YabP is a sporulation protein, in this case from Anaerotignum, and the target was this sequence: MLGEEKRNLRQHTIRMTDRERIEIGGVTDVLRFDEEGVAVDTTCGLLIIKGEGLHVGRLNLEEGEVAVEGRMDALTYAENMGGGKQSFFAKLFR

The starting binder was a 65-residue minibinder: SNYPSYDEIMLIILAHKFRRFKAFIRGEGKDLSDEEIFSMFVDYLRAAGNYELVAKADTAWERLQ

Here is the predicted structure of the unmutated complex.
Amino acid sequence: MLGEEKRNLRQHTIRMTDRERIEIGGVTDVLRFDEEGVAVDTTCGLLIIKGEGLHVGRLNLEEGEVAVEGRMDALTYAENMGGGKQSFFAKLFR
Amino acid sequence: SNYPSYDEIMLIILAHKFRRFKAFIRGEGKDLSDEEIFSMFVDYLRAAGNYELVAKADTAWERLQ
């Protein structure tokens, strides 16, 4: 089952400024956010941002854009190779 | 305001997830009302343990009206 977002042609981009702001394109969902971490699903996989004082400064999910502000400590892609069986349905609710 | 609050971000996320779920349900050929689909959506959030979004469900529904 492909779901209704089968045409996901958006390029995933990251622009980080001064380790204090990160602008993310190609976002398909925001899974979690708090001051220590933000988890963002993208067209290129699940992106985990760790830091301190993090908050979402701008969110436009129709355009697939998210801006996160705060102090950035790490950016990690946590998913791609071993989790290929996770369905659209299971990812949607987590 | 210029910056959305934590609660506003949560409501935006919830609305986005609901729209995707609704599209999935409609793509399955089911002809359910939006209210019925939203009730199912909240039940699935609860089953998945996403209790923070469940707590926002009433407010989110009001905004989607």
């Amino acid at each position: 089952m492909l779901g209704e977002e089968k045409r996901n042609l958006r390029q995933h981009t990251i622009r980080m400024t001064d380790r204090e702001r990160i602008e993310i394109g190609g976002v398909t969902d925001v899974l979690r956010f708090d001051e220590e971490g933000v988890a963002v699903d993208t067209t290129c996989g699940l992106l985990i941002i760790k830091g301190e004082g993090l908050h979402v400064g701008r969110l436009n999910l129709e355009e697939g854009e998210v801006a996160v502000e705060g102090r950035m400590d790490a950016l990690t892609y946590a998913e791609n190779m071993g989790g290929g069986k996770q369905s659209f349905f299971a990812k949607l609710f987590r | 305001s210029n910056y959305p609050s934590y609660d506003e971000i949560m409501l935006i996320i919830l609305a986005h997830k609901f729209r995707r779920f609704k599209a999935f349900i409609r793509g399955e050929g089911k002809d359910l009302s939006d209210e019925e689909i939203f009730s199912m959506f909240v039940d699935y959030l609860r089953a998945a343990g996403n209790y923070e979004l469940v707590a926002k469900a009433d407010t989110a529904w009001e905004r989607l009206q």

The site on the target included strand residues (Thr28 to Val30, Phe33 and His55 to Leu59), loop residues such as Leu61 and Glu62, and a helical patch of Phe88, Phe89, Leu92 and Phe93. Every mutation was made in the binder, on the best design so far. All structures and binding changes were predicted by computation, and none was measured.

## Mutant 1: Tyr3Pro

Compared with the starting design, the binder carrying Tyr3Pro showed a loss of predicted affinity. Tyr3, in the binder's opening loop, had rested against target Gly57. The mutant could not be placed reliably, but proline may have been too small or rigid to cover that glycine.

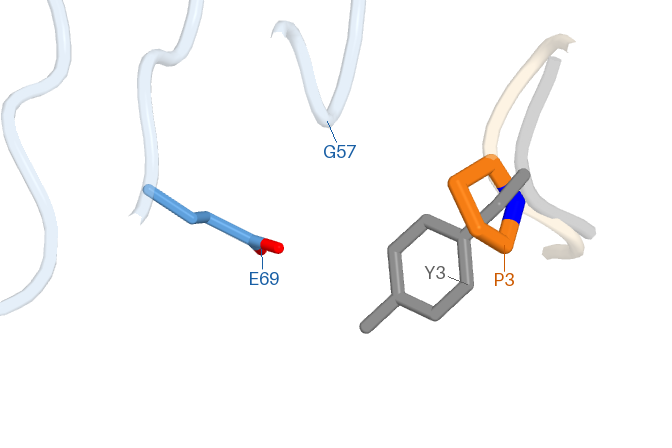
Tyr3Pro, with the old side chain in gray, the new one in orange, and target Gly57 and Glu69 in blue. Only one of the repeated predictions is pictured each time, with dashes for its possible hydrogen bonds; the discussion ignores those that don't recur across predictions.

## Mutant 2: Arg20Lys and Asn50Asp

After Arg20Lys and Asn50Asp, the binder was expected to lose much affinity. Arg20, on its first helix, had hydrogen-bonded to the target's Thr28 backbone and lain against Phe88 and Leu92, whereas loop residue Asn50 only grazed target Phe93 and Arg94. No dependable complex emerged. Lysine's shorter reach may have mattered, but the two effects could not be separated.

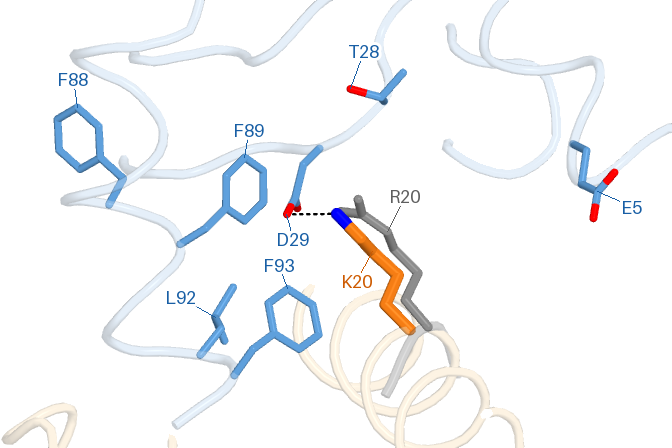
Arg20Lys with target Glu5, Thr28, Asp29, Phe88, Phe89, Leu92 and Phe93.

## Mutant 3: Ile9Glu and Ala23Leu

Against the starting design, the Ile9Glu and Ala23Leu mutant lost heavily on predicted affinity. On the first helix, Ile9 had nestled among target Phe33, Val56 and Leu59, while Ala23 had no lasting contact. The new binding geometry was uncertain. Burying a carboxylate among nonpolar residues was a plausible cost, though it was not tested alone.

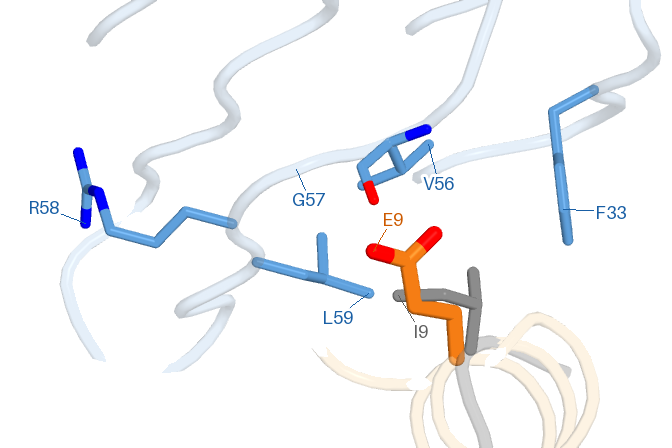
Ile9Glu, overlaid on the earlier design's pose, with target Phe33 and Val56 to Leu59.

## Mutant 4: His16Asn

The computed outcome of His16Asn was strongly positive for binding, and the mutation was carried forward. At this first-helix position, both residues hydrogen-bonded to the target's Thr28 backbone and touched Leu61. Nearby, binder Ile12 gained contact with target Leu61, and binder Arg19 switched its salt bridge from target Glu62 to Glu4, approaching the like-charged Arg7. The smaller amide may have let the helix settle more closely.

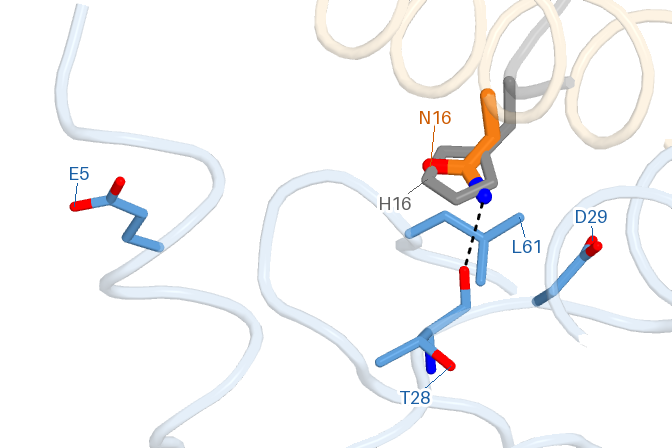
His16Asn with target Glu5, Thr28, Asp29 and Leu61.

## Mutant 5: Arg20Glu

Arg20Glu was predicted to underperform the best design so far by a wide margin. In that design, Arg20 formed salt bridges with target Glu4 and Asp29. Glutamate kept only the contact with target Leu92, and binder Asn16 lost its hydrogen bond. Charge reversal probably turned attraction into repulsion.

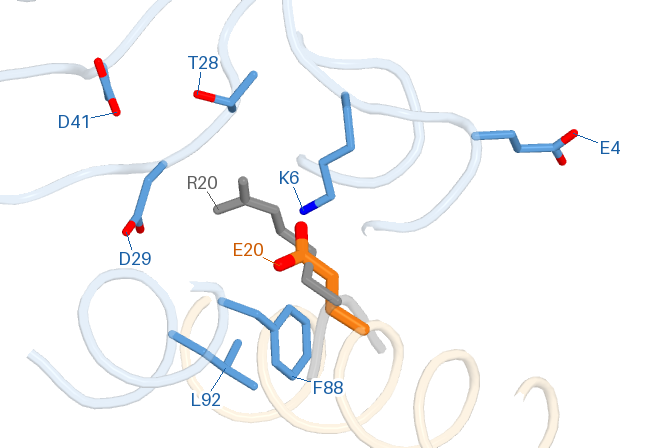
Arg20Glu with target residues including Glu4, Thr28, Asp29 and Leu92.

## Mutant 6: Asn16His and Tyr44Arg

With Asn16His and Tyr44Arg, modelled affinity was greatly lowered relative to the best design so far. His16 kept the backbone hydrogen bond, but binder Ile12 lost target Leu61. On the second helix, Tyr44 had touched target Phe89 and Phe93, while arginine reached only Phe93. Undoing the favorable His16Asn probably contributed, leaving arginine's share unknown.

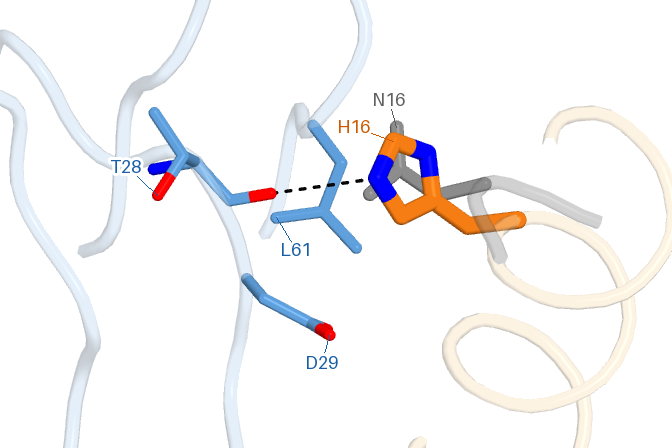
Asn16His with target Thr28, Asp29 and Leu61.

## Mutant 7: Ile12Tyr and Asn16Leu

Compared with the best design so far, the binder carrying Ile12Tyr and Asn16Leu showed a large predicted loss of affinity. Tyr12, on the first helix, retained target Leu59 and Leu61 and added a hydrogen bond to the latter's backbone. Leu16 still touched Leu61 but, lacking a polar side chain, gave up the bond to target Thr28. Binder Ile13 also lost target Phe33. These losses may have outweighed the new bond.

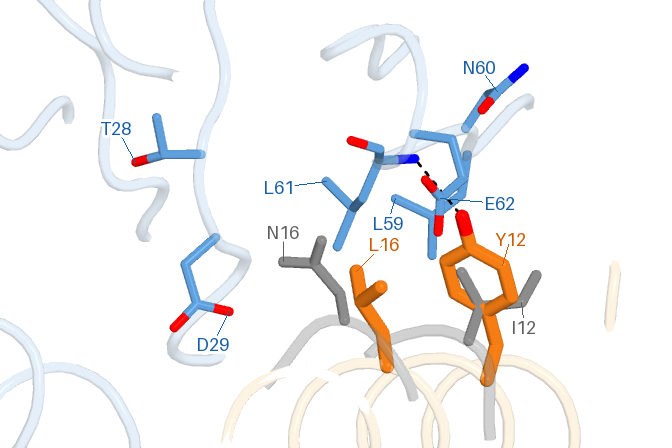
Ile12Tyr and Asn16Leu with target Thr28, Asp29 and Leu59 to Glu62.

## Mutant 8: Phe24Asp

After Phe24Asp, expected affinity fell far below that of the best design so far. Phe24, on the first helix, had leaned on target Lys85, Phe88 and Phe89. The mutant's position was unresolved, but a short, charged side chain was presumably a poor partner for the two aromatic rings.

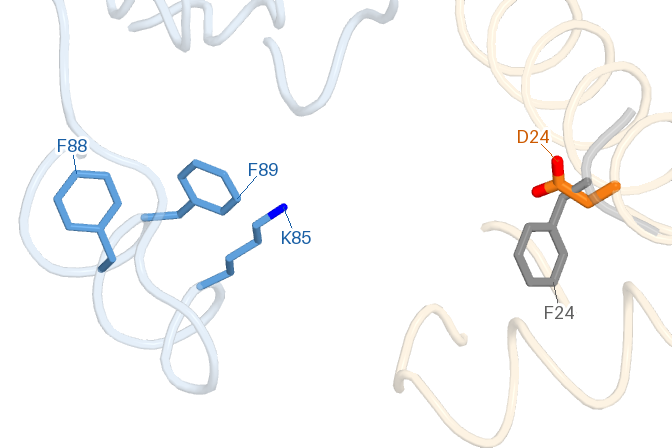
Phe24Asp with target Lys85, Phe88 and Phe89.

## Mutant 9: Ile9Phe

Against the best design so far, Ile9Phe lost badly on computed affinity. Isoleucine had fitted against target Phe33, Val56 and Leu59, and phenylalanine gave no trustworthy arrangement. Hydrophobicity alone seemed insufficient here, perhaps because the ring was too bulky.

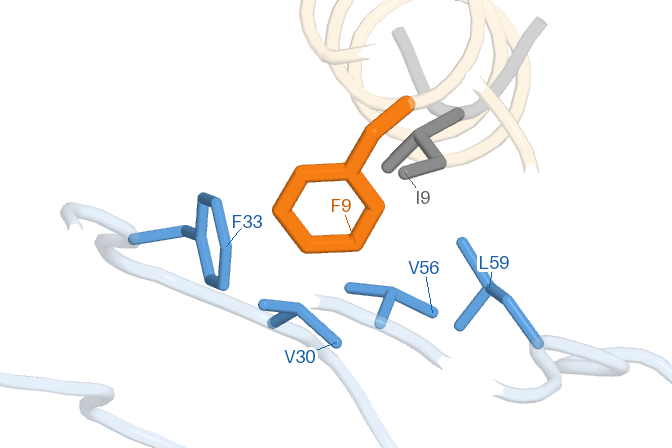
Ile9Phe with target Val30, Phe33, Val56 and Leu59.

## Mutant 10: Tyr3Gln

The computed outcome of Tyr3Gln was strongly negative for binding. In the best design so far, Tyr3 covered target His55 and Gly57, whereas the mutant could not be positioned with certainty. Together with the proline result, this suggested that a flat ring suited that stretch of strand.

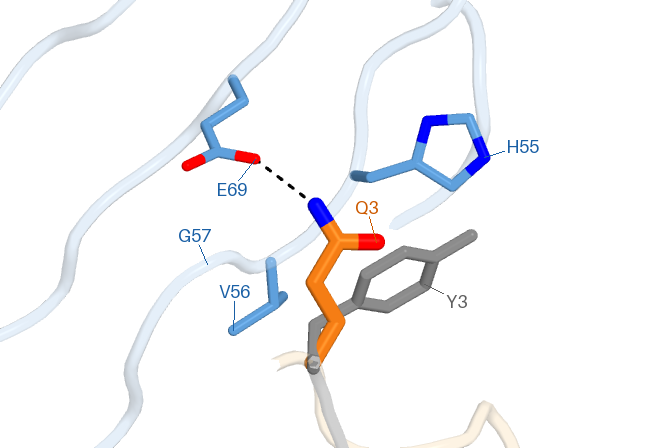
Tyr3Gln with target His55, Val56, Gly57 and Glu69.

## Mutant 11: Ile12Leu

Ile12Leu greatly underperformed the best design so far in predicted binding. Leucine kept target Leu59 but lost Leu61. Binder Arg19 and Ala23 parted from target Glu4, although Arg20 gained a hydrogen bond to the target's Thr28 backbone. Moving the side chain's branch point may have disturbed the seating of the helix.

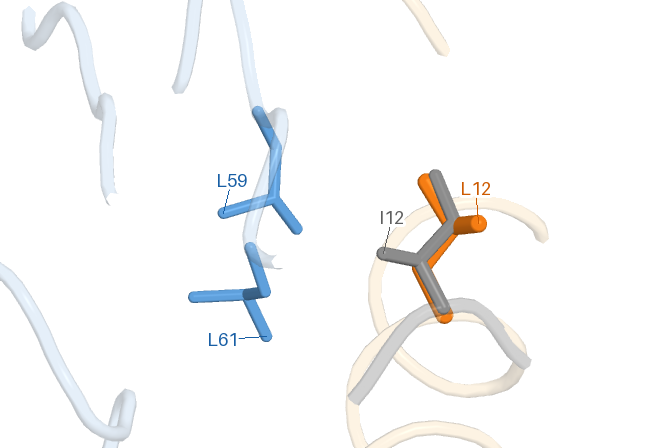
Ile12Leu with target Leu59 and Leu61.

## Mutant 12: Ile12Val and Leu45Phe

With Ile12Val and Leu45Phe, predicted affinity was sharply lowered relative to the best design so far. Valine retained target Leu59 but not Leu61, and binder Ile9 lost its own contact with Leu59. On the second helix, Phe45 touched target Phe93 as leucine had. Either mutation could have been responsible.

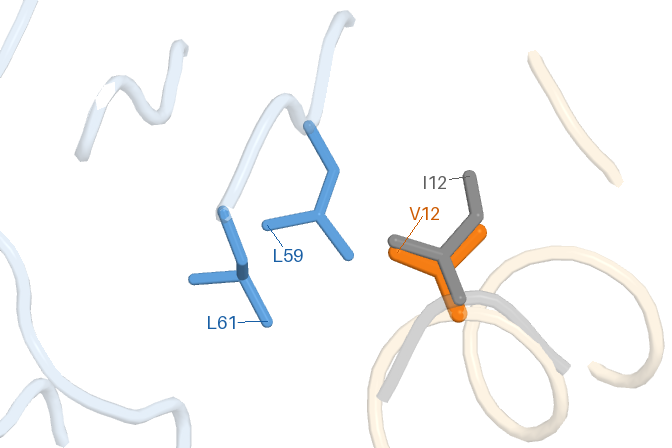
Ile12Val with target Leu59 and Leu61.

## Mutant 13: Leu45His

Compared with the best design so far, the binder carrying Leu45His showed a large loss of modelled affinity. Leu45 had pressed against target Phe93, and histidine yielded no reliable complex. Its polar ring was probably less suited to this nonpolar contact.

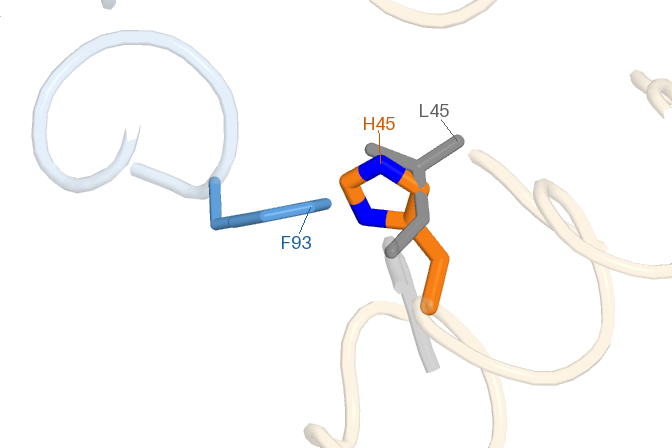
Leu45His with target Phe93.

## Mutant 14: Phe41Val and Tyr44Gly

After Phe41Val and Tyr44Gly, the binder was predicted to gain affinity over the best design so far, and both second-helix mutations were kept. Val41 preserved contact with target Phe93, while Gly44 lost Phe89 and only brushed Phe93. Binder Arg20 gained a hydrogen bond to the target's Thr28 backbone, and binder Arg19 left target Glu4 and Arg7 for Glu62. Reduced local packing did not explain the gain, and neither mutation could be credited alone.

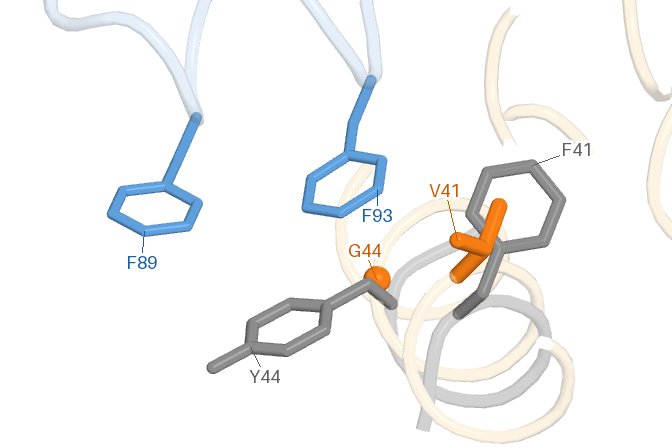
Phe41Val and Tyr44Gly with target Phe89 and Phe93.

## Mutant 15: Ile12Ala

Against the best design so far, Ile12Ala won on predicted affinity and was retained. Alanine kept target Leu59 and lost Leu61, just as leucine and valine had, so these contacts did not explain the result. No other contacts changed. A methyl group may have been easier to accommodate, at least alongside binder Val41 and Gly44.

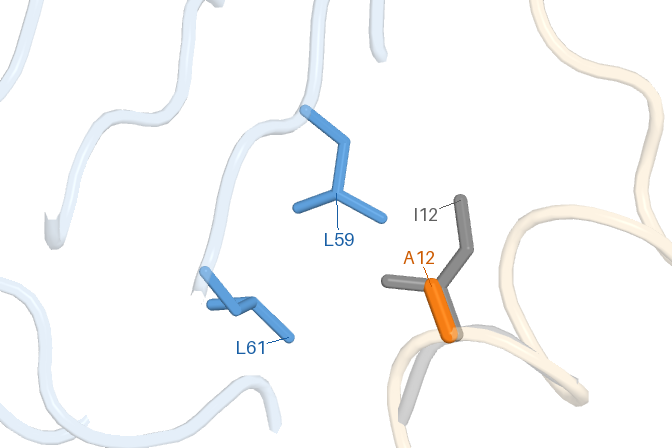
Ile12Ala with target Leu59 and Leu61.

## Mutant 16: Arg20Glu

Computed against the updated best design so far, Arg20Glu was negative for binding. Arginine's hydrogen bond to target Thr28, salt bridge with Asp29 and contact with Leu92 gave way to a salt bridge with target Arg7. The new pairing apparently failed to compensate.

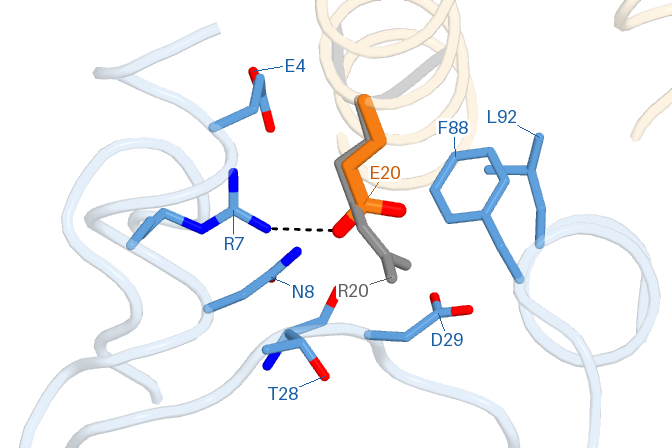
Arg20Glu with target residues including Arg7, Thr28, Asp29 and Leu92.

## What the target favored

The best design overall was mutant 15, which combined Ile12Ala, His16Asn, Phe41Val and Tyr44Gly. Its interface was modelled with confidence, and it was predicted to bind far better than the start.

Its sequence was: SNYPSYDEIMLAILANKFRRFKAFIRGEGKDLSDEEIFSMVVDGLRAAGNYELVAKADTAWERLQ

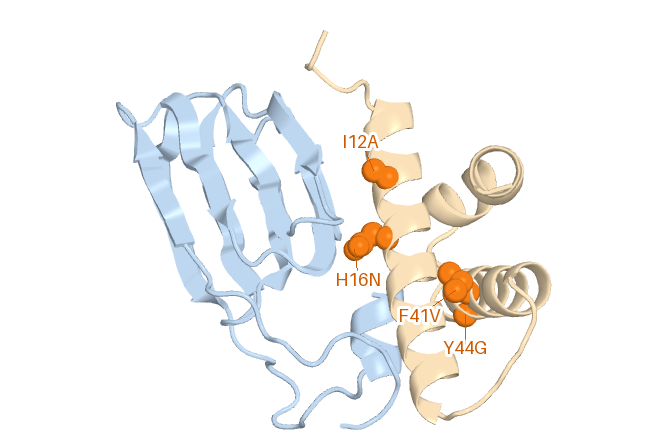
The final complex, with the target in pale blue, the binder in pale orange, and side chains that differ from the start as orange spheres.

The predictions favored an interface carried mainly by the binder's first helix. Its Tyr6, Ile9, Met10 and Ile13 gathered around target Phe33, while its Phe21 and Phe24 met the target's helical patch. On either side, the preferred residues were an aromatic at binder position 3, over target His55 and Gly57, and a nonpolar leucine at 45, against target Phe93.

In the polar middle, the predictions favored a small amide at binder position 16 for the target's Thr28 backbone, and arginine at 20 for that backbone and Asp29. Binder Lys17 and Arg19 added salt bridges to target Asp29 and Glu62, respectively.

They argued against an acid at binder position 20 or 24 (and possibly 9), phenylalanine at 9, leucine at 12 and histidine at 45. Larger side chains were not always preferred: predicted binding improved with alanine at 12, and with valine at 41 and glycine at 44 taken together.